Fitting a nanobody to cobalt-precorrin-6A reductase

The binder, a nanobody, covers a patch of loops, strands and helix ends on cobalt-precorrin-6A reductase from the Rhizobium/Agrobacterium group. Nothing here is measured: all structures and effects on binding are computed.

Target sequence: MPGRVERYLILGGTAEAASLAATLTQAGEAEVITSLAGRTASPEPLPGLVRIGGFGGVDGLVGYLRAESITRVYDATHPFARTISANAAAACQQTGIPLHVMTRPMWQQHPDDMWINVDTLEQAVKVLPENARVFLALGRQYIEAFSHRKDCHFALRMVDAPVHDPGFADAHIILGKAQADWTKEKQMLESFNITHVVARNSGGDAGYGKIIAARALRIPIVMIGRSCNVAPAKT

Starting nanobody: QVQLVESGGGLVQAGGSLRLSCAASGSISGFRSLGWYRQAPGKQRELVAAIGLLNFIWYADSVKGRFTLSRDNAKNTVYLQMNSLKPEDTAVYYCNVYRGEDYWGQGTQVTVSS

Predicted complex (target, then binder):
């Protein structure tokens, strides 16, 4: 009996993308290909096939979709991955391949929150008061904007130890992932005497613990919106 | 143990000004937050403005540029200067101090007529 082979492309190195890859591979209905921008520290096991690197814009992605006989695309990229998401939409429209976007709602400000909403990393740096003790819950490529604030202490959350000196005059590295349990986030903020939290509005449950913790501790959050004009460095 | 007494509320025409005061009966040593909440009829209580650690002052977006929070440490008193008042600012205003637990005043009514 001839069978039809479904081939799914998952975009993103996010936790959501990994969970989706596991679910779809276990279902056994398709060959799953997960596309990652790059991995340099600790490779995480993913079921199915993995490719690394960009596609070369819309035209390159169209070429890939056709050459690999992709039958469905899942956009599971981070909410701030604006360029790849736009390219996926355009490429899927051109090829007629179904696109499923894994949407994640933005966090909404609670009435007890002290959010300082900003549009750019530069604004986020400027609003910090002198001698602040700042928890940075940002991606590695965004923390360096803060390093010239030599008057501040920074607590930097990272999944992996940094390969290069991040260039901070006064910083502490916290190895680990964001904790959904807000009481663990509260303990961490207290133990470092944090006065301000800086975060991107990524939405989702995994990162919300620090928001609840800051609320409980009456700590302001410098919240960087999704319409931020600062793009990450291209890889 | 801190007792908080609000004053300065009242009725004012839209566009007018009021100054709220919150006098603390004792030391506010070690507080993490001192400020004002408000609750309009049928709505959830919301933070309006607060002085936090490092004397950082936060304002809700709805009041930025119109309200000014200040304090007089010698008098253990906090002030909320409210300018360019709108009917939407009508609420009971509560003084709050937080230092591991909340302390609340009894509230002062602000009514802004159109």
């Amino acid at each position: 009996m001839p069978g039809r082979v479904e081939r799914y492309l998952i975009l993103g190195g996010t936790a959501e993308a990994a969970s989706l890859a596991a679910t779809l591979t276990q279902a056994g209905e398709a060959e799953v290909i997960t596309s990652l921008a790059g991995r340099t520290a600790s490779p995480e096991p993913l079921p199915g096939l993995v490719r690394i690197g960009g596609f070369g814009g819309v035209d390159g992605l169209v070429g890939y979709l056709r050459a690999e006989s992709i039958t469905r695309v899942y956009d599971a990229t981070h909410p701030f991955a604006r360029t790849i998401s736009a390219n996926a939409a355009a490429a899927c429209q051109q090829t007629g391949i179904p696109l499923h976007v894994m949407t994640r709602p933005m966090w909404q400000q609670h009435p007890d929150d002290m959010w300082i909403n900003v549009d750019t990393l530069e604004q986020a740096v400027k609003v910090l008061p002198e001698n602040a003790r700042v928890f940075l819950a940002l991606g590695r490529q965004y923390i360096e904007a803060f390093s010239h604030r030599k008057d501040c202490h920074f607590a930097l959350r990272m999944v992996d130890a940094p390969v290069h000196d991040p260039g901070f005059a006064d910083a502490h590295i916290i190895l680990g992932k964001a904790q959904a349990d807000w009481t663990k986030e509260k303990q961490m903020l207290e133990s470092f005497n944090i006065t301000h939290v800086v975060a991107r509005n990524s939405g989702g449950d995994a990162g919300y613990g620090k928001i609840i913790a800051a609320r409980a501790l009456r700590i302001p959050i410098v919240m960087i919106g999704r319409s931020c004009n600062v793009a990450p460095a291209k890889t | 143990q801190v007792q908080l007494v609000e004053s300065g509320g009242g009725l004012v025409q839209a566009g007018g000004s009021l100054r709220l005061s919150c006098a603390a009966s004792g030391s506010i040593s070690g507080f993490r937050s001192l400020g004002w909440y408000r609750q309009a009829p049928g709505k959830q209580r919301e933070l309006v403005a607060a002085i936090g650690l490092l004397n950082f002052i936060w304002y809700a977006d709805s009041v930025k540029g119109r309200f000014t929070l200040s304090r007089d440490n010698a008098k253990n008193t906090v002030y909320l200067q409210m300018n360019s008042l709108k009917p939407e600012d009508t609420a009971v205003y509560y003084c709050n101090v937080y230092r591991g637990e909340d302390y609340w005043g009894q509230g002062t009514q602000v009514t802004v007529s159109s």

Numbering is sequential along each chain and follows no antibody scheme. At the start, the binder's CDR2 spans target M114 to I116, P129, A132, T195, H196 and P220. CDR1 and CDR3 gather around target A216 to R218, while framework residues Q44 and L47 meet target P111.

What does L54G in CDR2 do? Its predicted effect is neutral, and the starting design stays. Leucine rests against target A132 and T195, whereas glycine has no side chain and makes no lasting contact. That packing therefore seems to contribute little.

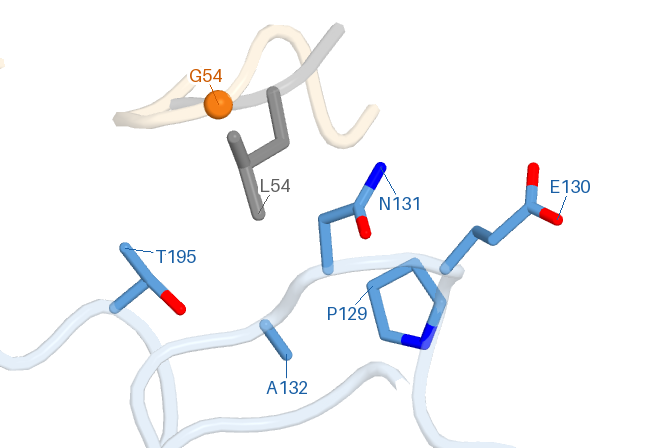
L54G beside target A132 and T195, with the old side chain gray, the new one orange and target residues blue. The close-ups each come from a single predicted structure, whose polar contacts are dashed; some don't hold up in repeat predictions, and the text doesn't count them.

How does S33A/Y98F, in CDR1 and CDR3, compare with the start? The predicted effect is positive, and both edits carry forward in the best design so far. Alanine lies against target R218, as serine does. Phenylalanine gives up tyrosine's hydrogen bond to the target A216 backbone, but touches L217 as well as R218. Each edit removes a hydroxyl, so nonpolar packing may suit this spot, though neither can be credited alone.

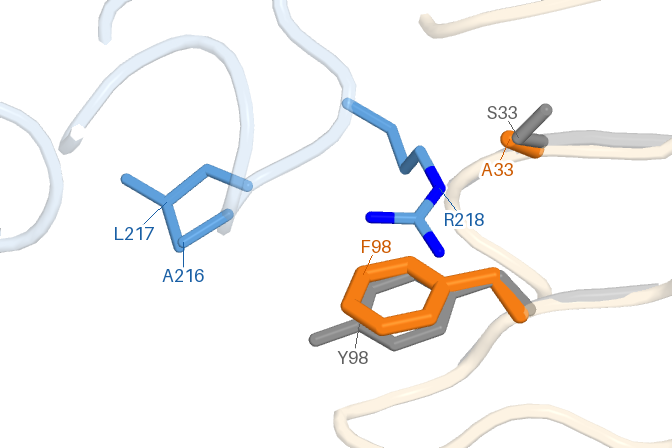
S33A/Y98F beside target A216, L217 and R218.

What follows from F56L/F98Y? This mutant has a strongly negative predicted effect and is dropped. In CDR2, the F56 ring sits among target I116, P129, H196 and P220, while leucine reaches only P129 and T195. Y98 regains its hydrogen bond but leaves target L217. Elsewhere, binder A50 gains target M114 and binder L54 loses target A132. An underfilled hydrophobic site is a plausible cause, although the restored tyrosine may share the cost.

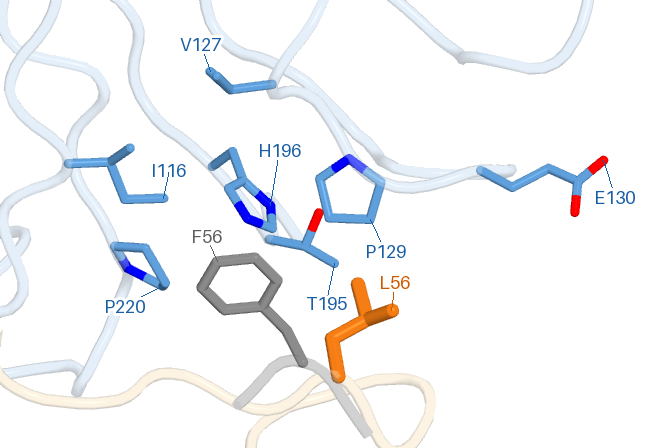
F56L among target I116, P129, T195, H196 and P220.

What about W58F in CDR2? The predicted effect is strongly negative, so tryptophan stays. Both rings contact target M114, but phenylalanine lacks the indole NH that donates a hydrogen bond to the target W115 backbone. Binder Q44 also parts from target P111. This single edit suggests that an aromatic ring is not enough, and that tryptophan's bond or larger size helps seat the nanobody.

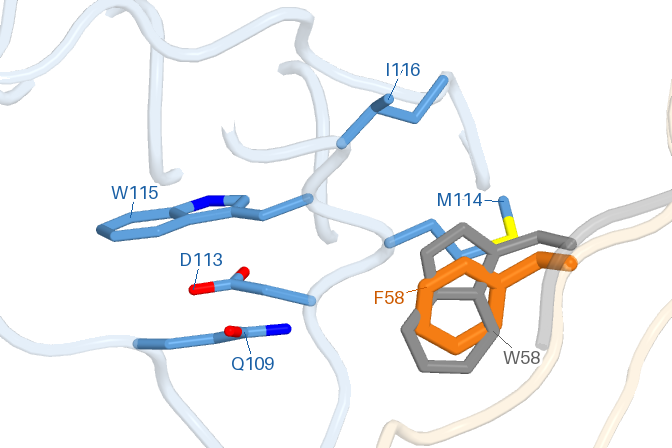
W58F beside target M114, W115 and I116.

How does L54V/D102L fare? It is discarded, with a strongly negative predicted effect. The mutant cannot be placed reliably on the target, so its contacts are unknown. Before the edits, L54 touches target A132 and T195, and D102 in CDR3 forms a salt bridge with target R218. Since position 54 tolerates glycine, losing the negative charge is the likelier cause.

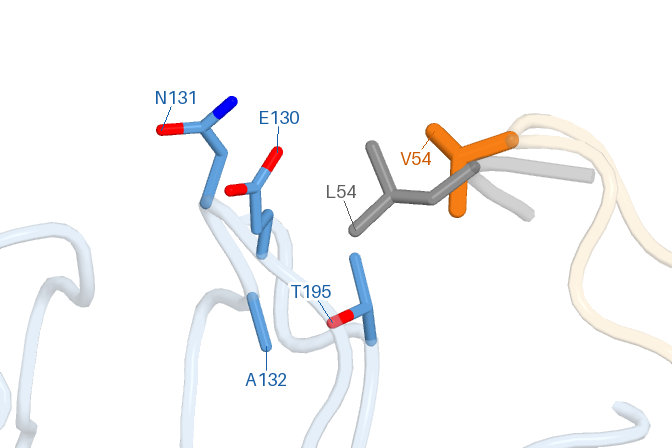
L54V near target A132 and T195, with the mutant laid onto the earlier design's pose.

What happens with A33D/W58L? The predicted effect is strongly negative, and neither edit is kept. No dependable binding arrangement emerges. Leucine cannot supply tryptophan's hydrogen bond to target W115 and offers less surface to M114, echoing W58F. Aspartate also puts a charge where alanine sits against target R218, but its share of the loss is unknown.

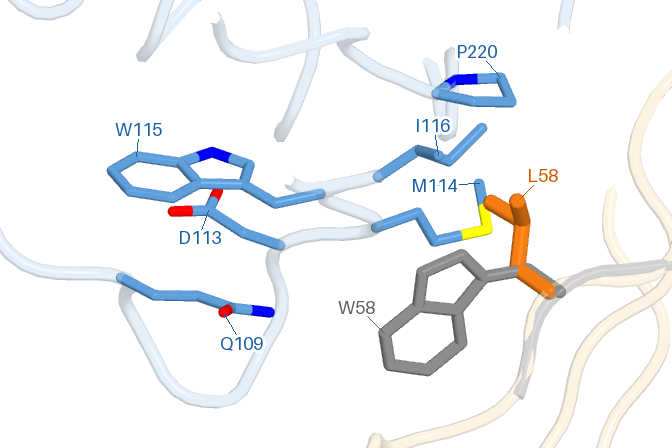
W58L near target M114, W115 and I116, with the mutant laid onto the earlier design's pose.

Where does A33Y/F98E lead? Its predicted effect is strongly negative, leaving the best design so far unchanged. Y33 still leans on target R218, but E98 only grazes that arginine and loses phenylalanine's contact with target L217. Binder N96 gains a hydrogen bond to R218, while binder R32 loses its own to the L217 backbone. An opposite charge near the arginine apparently does not replace ring packing, though the bulk at position 33 may also matter.

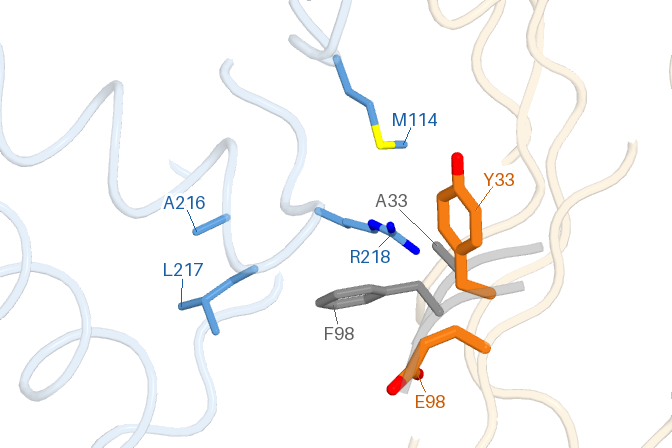
A33Y/F98E beside target A216, L217 and R218.

What comes of L53Q/D102F? A strongly negative predicted effect rules this mutant out, and its placement on the target is uncertain. The edits replace a CDR2 leucine that touches target T195 and the aspartate that pairs with target R218. Both mutants lacking D102 behave this way, which points to the salt bridge, although neither isolates it.

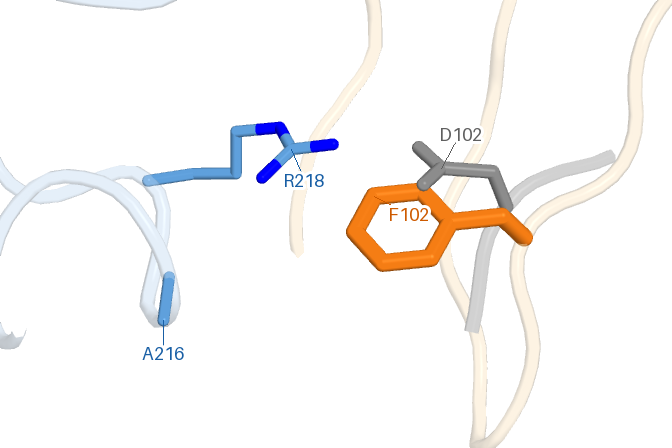
D102F near target A216 and R218, with the mutant laid onto the earlier design's pose.

What does G52A in CDR2 change? The predicted effect is positive, and A52 joins A33 and F98 in the best design so far. Glycine makes no consistent contact, whereas alanine's methyl group meets target M114 and P220. Binder W58 also reaches target I116. The methyl probably fills a small hydrophobic gap, and may stiffen the loop too.

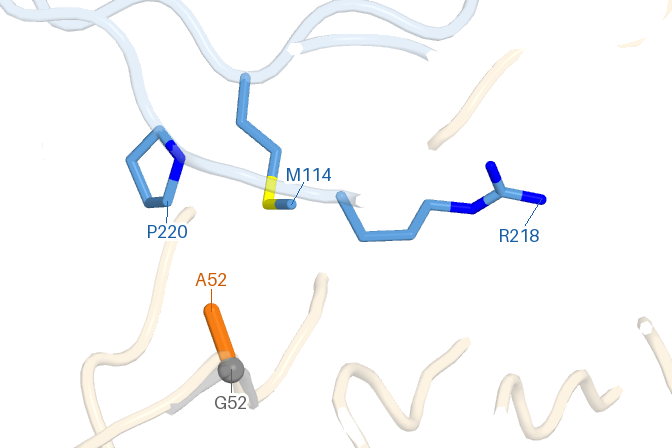
G52A beside target M114, R218 and P220.

How does A52Y/F98Y compare? Here the predicted effect is strongly negative, and both edits are set aside. Y52 touches the same target residues as alanine, M114 and P220, so its bulk finds no new partner. Y98 again trades target L217 for the A216 hydrogen bond, and binder L54 loses target A132. Crowding at position 52 is plausible, but cannot be separated from the reversal at 98.

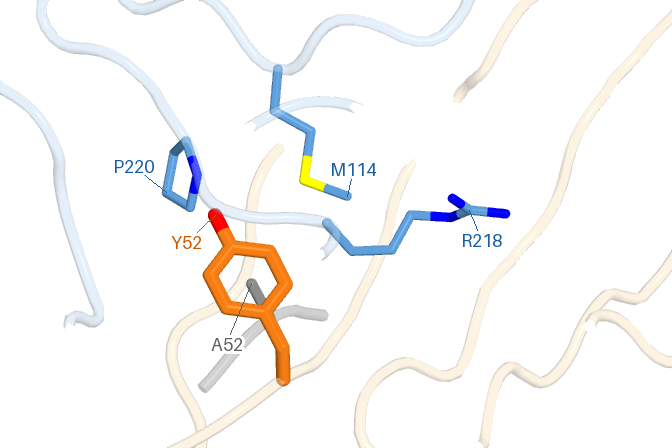
A52Y beside target M114, R218 and P220.

And L53Y/L54F, with neighboring rings in CDR2? The predicted effect is strongly negative, so the leucines remain. Y53 keeps target T195, and F54 adds target N131 to A132 and T195. However, binder R32 loses its hydrogen bond to target L217, and binder A52 loses target M114. The larger side chains may shift the nanobody, gaining local contact at a cost elsewhere.

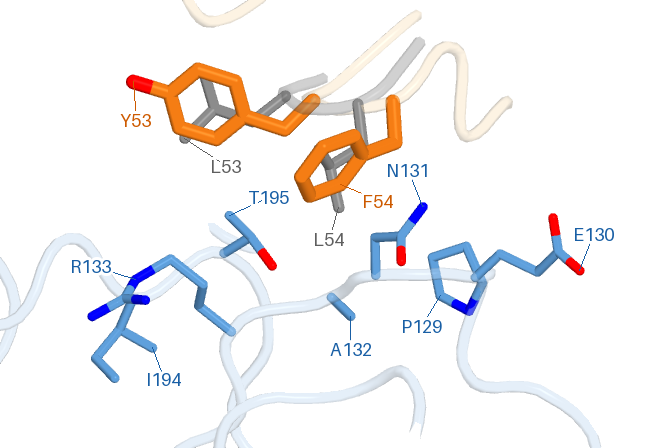
L53Y/L54F beside target N131, A132 and T195.

What is the result of L54Q? It is neutral in predicted effect and is not adopted. Glutamine keeps target T195 and exchanges packing against A132 for a hydrogen bond to the N131 backbone, while binder W58 loses target I116. Together with L54G, this suggests a tolerant position where a new hydrogen bond brings little net gain.

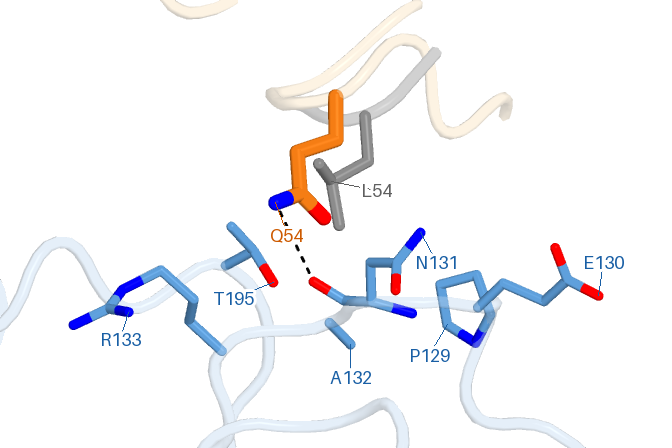
L54Q beside target N131, A132 and T195.

How does A50Y in CDR2 turn out? Its predicted effect is negative, and alanine stays. Alanine only brushes target M114, while tyrosine presses against both M114 and R218. These added contacts do not explain the loss, though the ring may crowd a space better suited to a small residue.

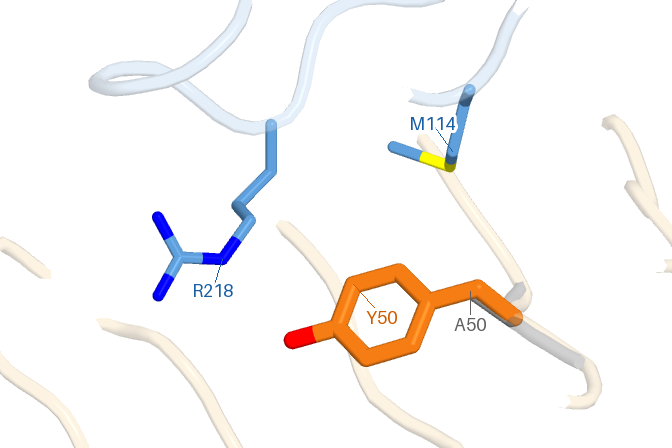
A50Y beside target M114 and R218.

What do the larger rings of F56W/F98W bring? They bring a negative predicted effect and are not retained. W56 keeps all of phenylalanine's target partners and adds V127, and W98 still lies against target L217 and R218. The contacts offer no clear reason, but one or both indoles may fit less comfortably.

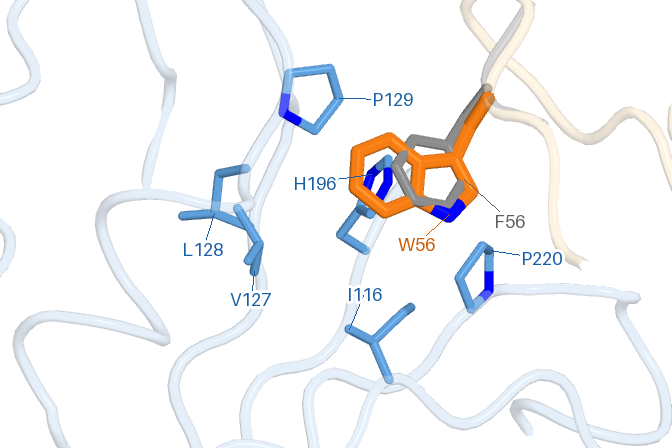
F56W among target I116, V127, P129, H196 and P220.

What does F56E/F98V do? The predicted effect is negative, and the best design so far stands. E56 hydrogen-bonds to target H196 but gives up the ring's packing, while V98 keeps target R218 and loses L217. Binder L54 gains target P129, but binder A52, L53 and W58 lose target M114, T195 and I116, respectively. A charge in a largely nonpolar site and a shorter side chain at 98 could both contribute.

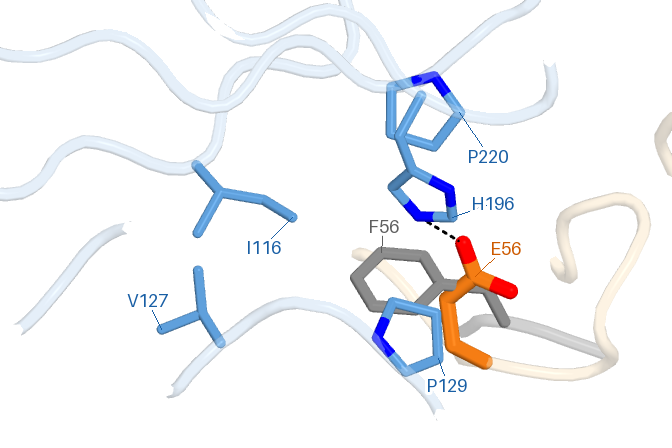
F56E among target I116, P129, H196 and P220.

The best design overall is S33A/G52A/Y98F. Its predicted effect relative to the start is strongly positive, and its interface is modelled with confidence.

Final nanobody: QVQLVESGGGLVQAGGSLRLSCAASGSISGFRALGWYRQAPGKQRELVAAIALLNFIWYADSVKGRFTLSRDNAKNTVYLQMNSLKPEDTAVYYCNVFRGEDYWGQGTQVTVSS

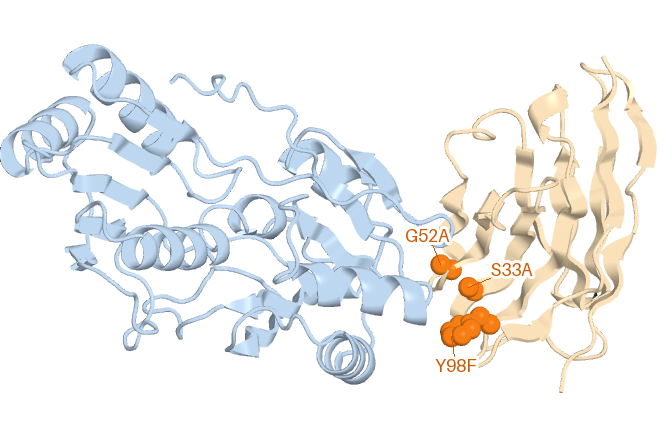
The final complex, with the target pale blue, the binder pale orange and side chains that differ from the start as orange spheres.

For this target, the predictions favor closely fitted nonpolar side chains supported by particular polar bonds. The clearest cases are binder W58, which covers target M114 and bonds to the W115 backbone, and a small alanine at 52 against target M114 and P220. Paired edits suggest phenylalanine at 56 for the site around target I116 and P220. They also support surrounding target R218 with alanine at 33, phenylalanine at 98 and a salt-bridging aspartate at 102. Binder position 54 accepts glycine or glutamine with little change. The predictions argue against tyrosine at 50 and, less directly, against bulky rings at 52 to 54, acidic or resized side chains at 56 and 98, and loss of the charge at 102.